Side-chain edits at the interface between a nanobody and a PRD domain-containing protein

The target is a PRD domain-containing protein from Peribacillus simplex, possibly a single domain of it. No binding measurements enter this account; every structure and effect is predicted.

Target sequence: MKAMLELNHKEVKQIILKSDDEEKCREILNRLQLFITENEMQPTDVQWLSLVSHVSAMVDRSVNGEVIQGFHASLFSEVSHASIEMAEKVCGWITRLHEDEKYLLSIHFENIKNNKQ

Starting nanobody: QVQLQESGGGLVQAGGSLRLSCAASGRTDGIISVGWFRKAPGKEREFVAAIMWRSGRTYYADSVKGRFAFSRDNAKNTVYLQMNSLKPEDTAVYYCVALALLYDPSLGEPVELYWGQGTQVTVSS

Modelled complex:
């Protein structure tokens, strides 16, 4: 496992410390780390930090009761079904998210998938 | 970030045509797709059309299929919505929107929608 993927890494630790609920954020990010490993994903350091930042914000929205504004899925028409399914699974760990959260999150998984081209 | 500037709105008689423009500037390398939405008084904002930035594929709402055509000028980072056979029910403020992924290690929301200010289209009978 890359050192950046560990939650004790300086930059990931700062994201957790800035969250609205450190314990919940750490719990979800631990699960995300395992999910990345189990699906044999190879994010770059920048991609990982970006994904962690995004998921931390989703946790914050859940804790605070904030809900994103809905939009039309056609903006995401080139995102693979596989990437949307991965995002949907991760969104399922977090309560009270708008159903469109999976589309925003799916961009991260699609971008990581494209590293292998 | 991504900035969007719409233009090309105006007053036109039913059956006429207009071409809307949306010029993108800033971090345009992160754009994934661009869309048009419209808002008419007393109605909810509705989807009109989208273009995928990489492939150029276009998608349209049923109410505008065959009448509207989306295109892109790569040299100017500008997209166009050609609106033909306009009807009074097409009257609305038209908004350009970009979906983009922008990396910033200090911020928490790298995937965002960026909206323009809107341009008024009025179709008289």
């Amino acid at each position: 496992m890359k050192a950046m993927l560990e939650l004790n890494h300086k930059e990931v630790k700062q994201i957790i410390l800035k969250s609205d609920d450190e314990e919940k954020c750490r719990e979800i990010l631990n699960r995300l780390q395992l999910f990345i490993t189990e699906n044999e994903m190879q994010p770059t350091d920048v991609q990982w930090l970006s994904l962690v930042s995004h998921v931390s914000a989703m946790v914050d929205r859940s804790v605070n009761g904030e809900v994103i504004q809905g939009f039309h899925a056609s903006l995401f028409s080139e995102v693979s079904h596989a990437s949307i399914e991965m995002a949907e699974k991760v969104c399922g760990w977090i309560t009270r998210l708008h159903e469109d959260e999976k589309y925003l999150l799916s961009i991260h998984f699609e971008n990581i998938k494209n590293n292998k081209q | 970030q991504v900035q969007l500037q719409e233009s090309g709105g105006g007053l036109v008689q039913a059956g006429g045509s207009l071409r809307l423009s949306c010029a993108a500037s800033g971090r345009t390398d992160g754009i994934i797709s661009v869309g048009w939405f419209r808002k008419a008084p007393g109605k909810e904002r509705e989807f009109v059309a989208a273009i995928m930035w990489r492939s150029g594929r276009t998608y349209y709402a049923d109410s505008v299929k065959g009448r509207f055509a989306f295109s892109r000028d790569n040299a100017k980072n500008t997209v166009y919505l050609q609106m033909n056979s306009l009807k009074p029910e097409d009257t609305a403020v038209y908004y350009c929107v970009a979906l983009a992924l922008l990396y910033d290690p200090s911020l928490g929301e790298p995937v965002e929608l960026y909206w323009g200010q809107g341009t008024q289209v009025t179709v008289s009978s």

Residues are numbered sequentially along each chain, without an antibody numbering scheme. The site is largely helical. The nanobody's CDR3 lies across target residues Val46 to Arg61 and Leu104 to Asn111, while CDR1, CDR2 and the framework meet the stretch from Phe71 to Glu78. Each trial edits the best design so far, called the parent sequence.

1. Tyr59His is predicted to be neutral. In CDR2, the tyrosine rests against target Ser77; histidine keeps that contact and adds a hydrogen bond to it. The bond brings no evident advantage, perhaps because serine is equally well satisfied by water. The parent sequence stands.

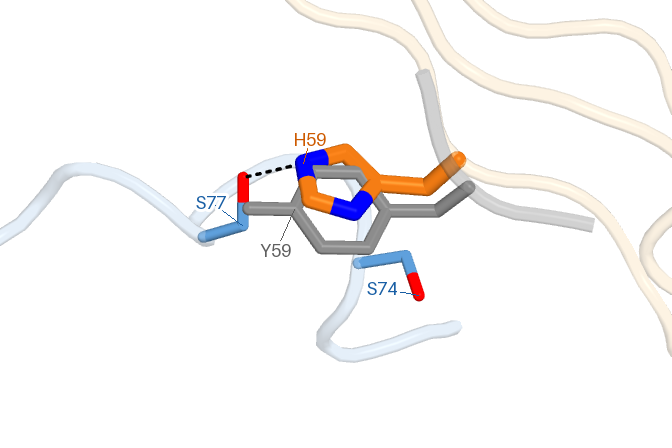
Tyr59His beside target Ser74 and Ser77, with the old side chain gray, the new one orange and target residues blue. Each close-up shows one of several predicted models, with close polar atoms joined by dashes; the text goes by what most predictions agree on, which may be fewer bonds.

2. Val97Glu leaves the modelled interaction about the same and is not kept. This CDR3 valine sits against target Leu75, whereas glutamate only grazes Gly70, Phe71 and Leu75. Gains elsewhere, including binder Leu99 against target Ile107, may offset lost contacts such as the salt bridge from binder Glu109 to target Arg61.

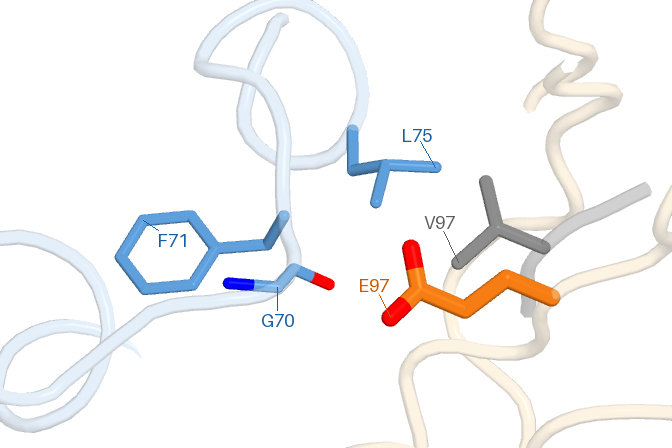
Val97Glu with target Gly70, Phe71 and Leu75.

3. With Pro105Gln, the modelled interaction gets stronger, and the edit enters the parent sequence. Neither residue at this CDR3 position touches the target consistently, so contacts do not explain the gain. Proline restricts the backbone, and removing it may let the loop settle more favorably.

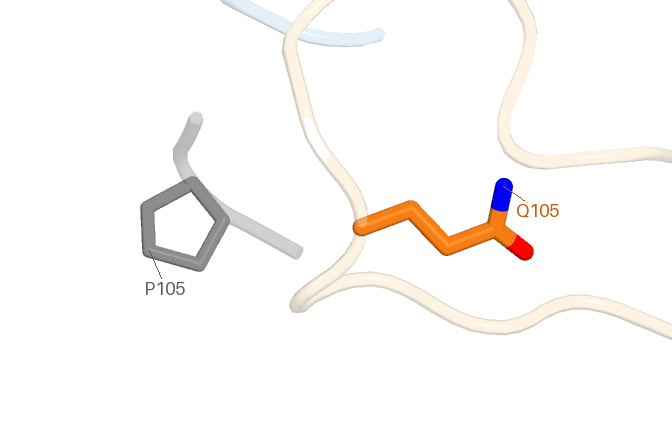
Pro105Gln, with the old binder overlaid on the new pose and no target residue near enough to draw.

4. Tyr103Arg is predicted to be deleterious and is discarded. The CDR3 tyrosine lies against target Val46, Gln47, Ser50 and Asn111, hydrogen bonding to the last. Arginine merely brushes Val46, and the Glu109 salt bridge also goes. A flexible, charged chain seems a poor substitute for a flat ring tipped with a hydroxyl.

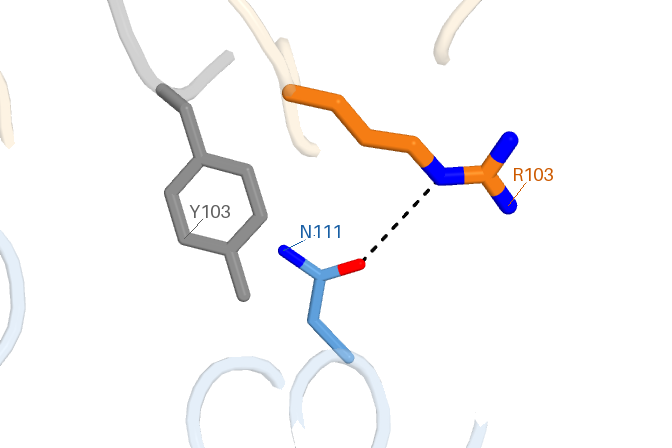
Tyr103Arg near target Asn111, with the old binder overlaid on the new pose.

5. The modelled interaction gets weaker with Ser33Gln, so serine stays. Both residues at this CDR1 position touch target Leu75 and hydrogen bond to its backbone. However, binder Ala50 loses target Ser74 and binder Met52 loses Ser77, suggesting that the longer side chain nudges CDR2 away.

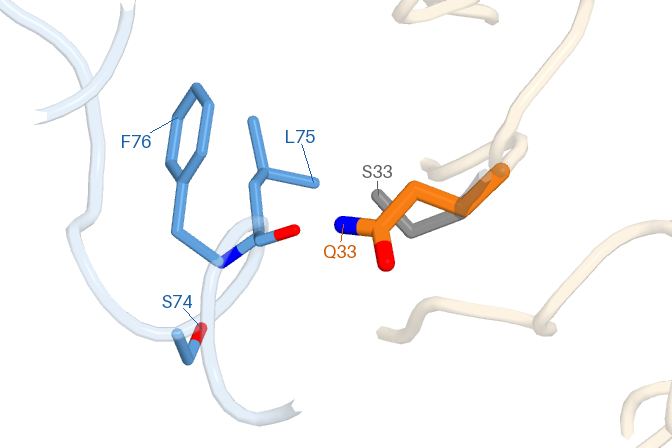
Ser33Gln with target Ser74, Leu75 and Phe76.

6. Ser106Phe is predicted to be beneficial and is carried forward. The CDR3 serine has no lasting contact, and phenylalanine only skims target Glu11 and Leu49. The gain more plausibly comes from a reseated loop: the backbones of binder Glu109 and Val111 now hydrogen bond to target Ser50 and His54, respectively, and binder Leu101 reaches target His108. In exchange, Glu109 gives up target Ala57 and Arg61, and binder Pro110 leaves Ser50.

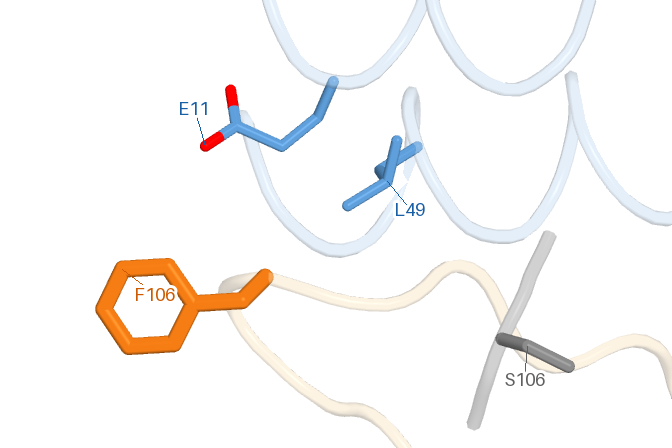
Ser106Phe near target Glu11 and Leu49, with the old binder overlaid on the new pose.

7. Asp104Glu makes the modelled interaction weaker and is dropped. The CDR3 aspartate lightly touches target Val46 and Leu49, while the longer glutamate finds no stable partner. The loop reverts to its earlier contacts, regaining the Arg61 salt bridge but losing both new backbone hydrogen bonds and the Leu101 contact with target His108. Aspartate may therefore help shape the loop.

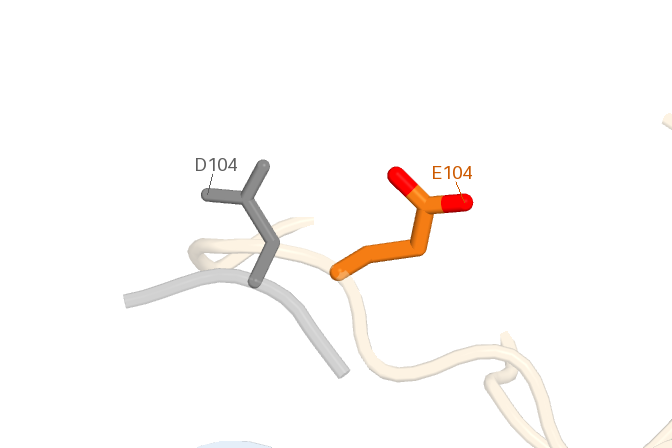
Asp104Glu, with no target residue near enough to draw.

8. Gly108His is predicted to be strongly deleterious, and glycine is retained. The backbone at this CDR3 position hydrogen bonds to target Ser53 before and after, and histidine adds contact with Leu49. The contacts do not account for the loss; the loop may need a backbone geometry that glycine adopts most easily.

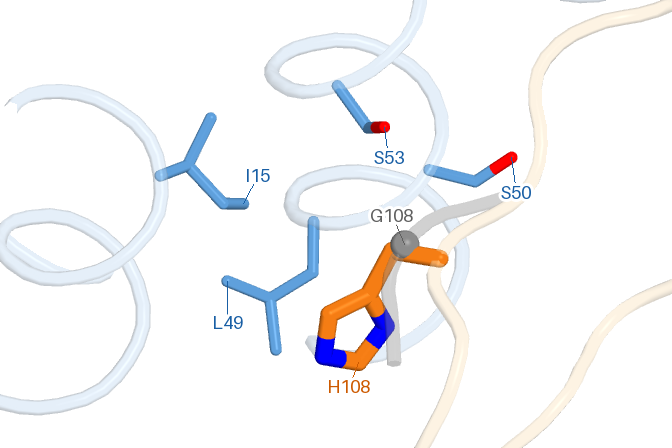
Gly108His with target Ile15, Leu49, Ser50 and Ser53.

9. Under Asp104Phe the modelled interaction gets weaker, and the edit is rejected. The ring makes no sustained contact to replace aspartate's light touch on target Val46 and Leu49. Again the backbone bonds to target Ser50 and His54 vanish as the salt bridge returns. Since glutamate behaves similarly, aspartate's short shape probably matters beyond its charge.

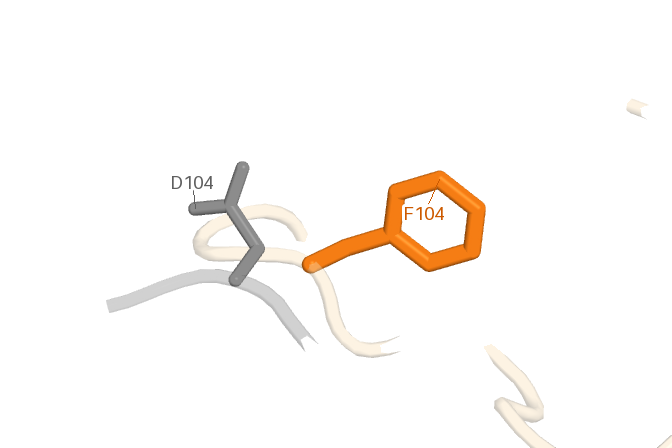
Asp104Phe, with no target residue near enough to draw.

10. For Arg57Tyr the predicted effect is neutral, and the parent sequence is unchanged. Arginine and tyrosine alike make only glancing contact from CDR2 with target Glu78. Although arginine could complement that acid, the position seems too peripheral for its charge to matter.

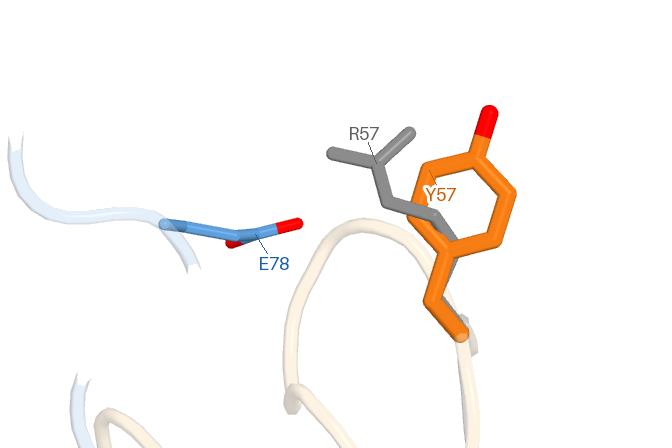
Arg57Tyr near target Glu78.

11. Gln105Glu produces no appreciable change in the modelled interaction and is not adopted. Glutamine in the current parent sequence grazes target Val46 and Leu49; glutamate rests more firmly against Val46. This CDR3 position appears to accept an amide or an acid of similar size.

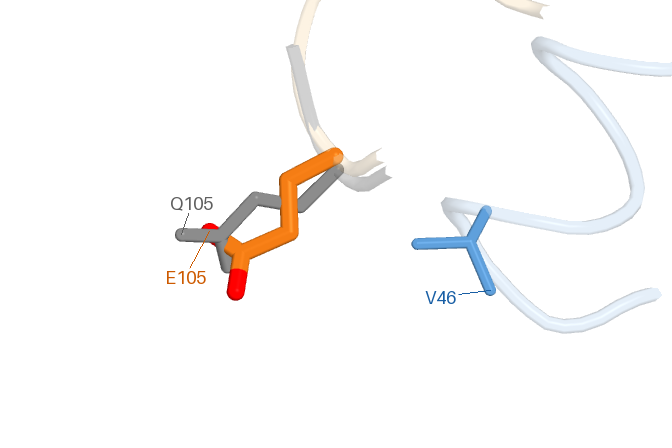
Gln105Glu beside target Val46.

12. The modelled interaction gets much weaker with Gly108Phe, which is set aside. The backbone bond to target Ser53 survives and the ring meets Val46 and Leu49, though binder Leu101 loses target His108. Polar and nonpolar rings thus both cost heavily despite adding contact, consistent with a need for glycine's flexibility or small size.

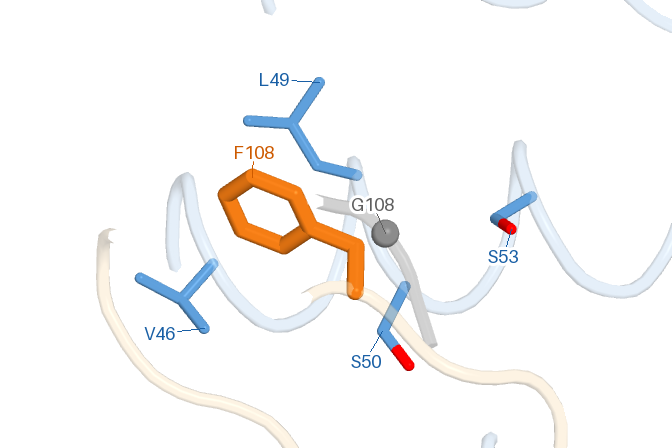
Gly108Phe with target Val46, Leu49, Ser50 and Ser53.

13. Gln105Pro, which restores the starting residue, is predicted to be strongly deleterious, so glutamine remains. Proline trades light contact with target Val46 and Leu49 for a faint one with Lys18. Binder Tyr103 shifts onto Leu49, losing Gln47 and its hydrogen bond to Asn111, while binder Leu101 moves from target His108 to Asn111. The rigid residue appears to misplace its neighbors.

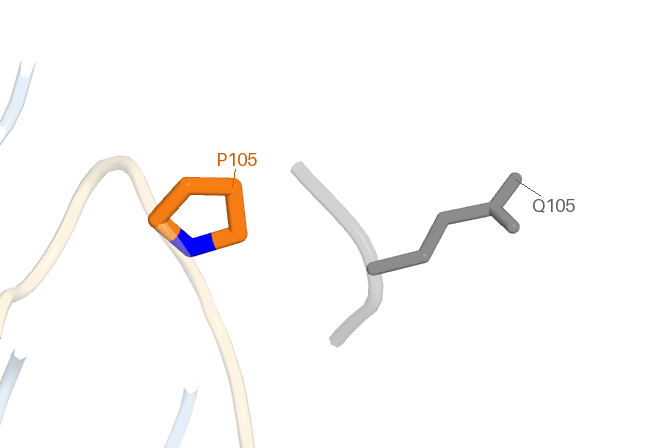
Gln105Pro, with the old binder overlaid on the new pose and no target residue near enough to draw.

14. Leu113Phe makes the modelled interaction stronger and joins the parent sequence. Near the end of CDR3, leucine reaches only target Phe71, whereas phenylalanine also contacts Ile68, Gly70, Leu75, Phe76 and Leu104. Binder Leu99 gains Leu75, and framework Trp115 gains Gly70. The larger ring probably fills a hydrophobic hollow that leucine leaves partly empty.

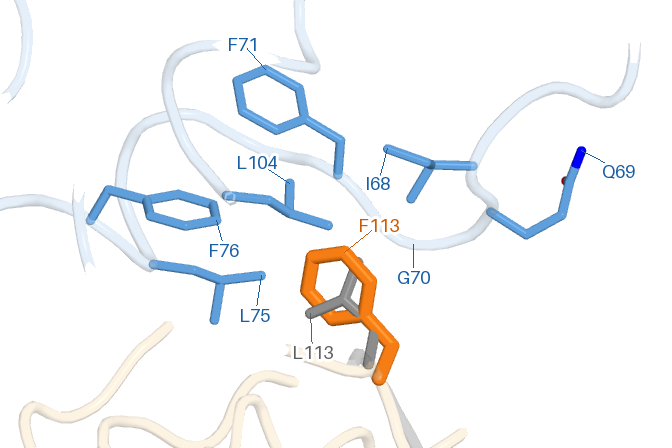
Leu113Phe among target Ile68, Gly70, Phe71, Leu75, Phe76 and Leu104.

15. Tyr59Glu is predicted to be neutral, and tyrosine is kept. The ring now lies against target Ser74 and Ser77; glutamate loses Ser77 but touches and hydrogen bonds to Ser74. As with histidine, a new bond to a serine yields no net benefit, suggesting a tolerant polar edge.

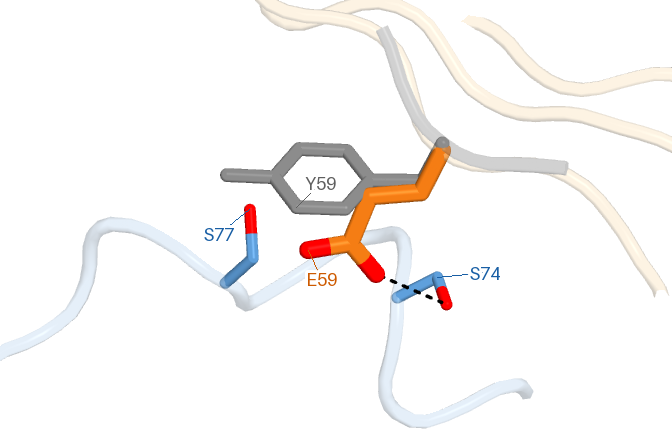
Tyr59Glu with target Ser74 and Ser77.

16. With Tyr103Lys the modelled interaction gets much weaker, and the edit is not retained. Lysine holds none of tyrosine's contacts with target Val46, Gln47, Ser50 and Asn111. Binder Val111 also lets go of target His54, and Leu101 of target His108. Together with the arginine result, this suggests that tyrosine anchors the wider loop.

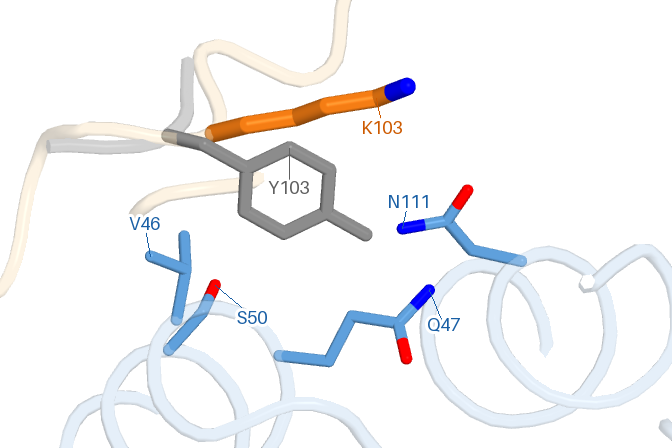
Tyr103Lys with target Val46, Gln47, Ser50 and Asn111.

The best design is Pro105Gln + Ser106Phe + Leu113Phe. Its modelled interaction is far stronger than that of the starting nanobody, and its interface is predicted with confidence.

Final nanobody: QVQLQESGGGLVQAGGSLRLSCAASGRTDGIISVGWFRKAPGKEREFVAAIMWRSGRTYYADSVKGRFAFSRDNAKNTVYLQMNSLKPEDTAVYYCVALALLYDQFLGEPVEFYWGQGTQVTVSS

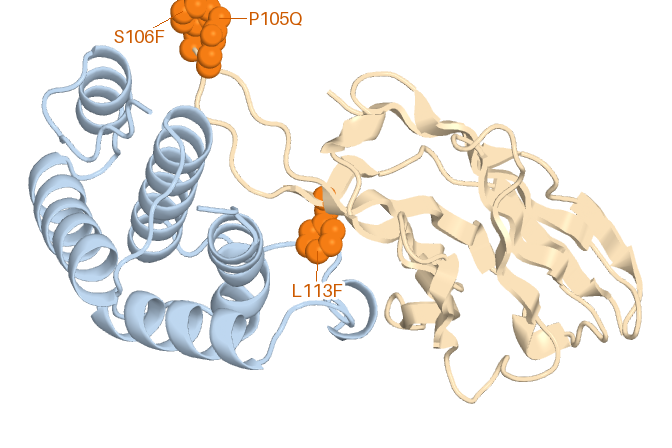
The final complex, with the target pale blue, the binder pale orange and the side chains that differ from the start as orange spheres.

Against this target, the predictions favor hydrophobic coverage of the surface around Phe71, Leu75, Phe76, Leu104 and Ile107. The binder supplies it with an aromatic ring at 113, supported by Leu99, Leu101, Val111 and framework Phe37. They also favor tyrosine at binder position 103, spanning target Val46 to Asn111, and a small serine at 33 against the Leu75 backbone.

The preferred CDR3 offers backbone hydrogen bonds to target Ser50, Ser53 and His54, even at the expense of the Arg61 salt bridge. That arrangement goes with aspartate at binder position 104, glutamine or glutamate at 105, phenylalanine at 106 and glycine at 108. Binder positions 57, 59 and 97 tolerate the substitutions tried without predicted gain. The choices to avoid are long basic side chains at 103, larger residues at 33 or 104, proline at 105 and rings at 108, even where they add contact.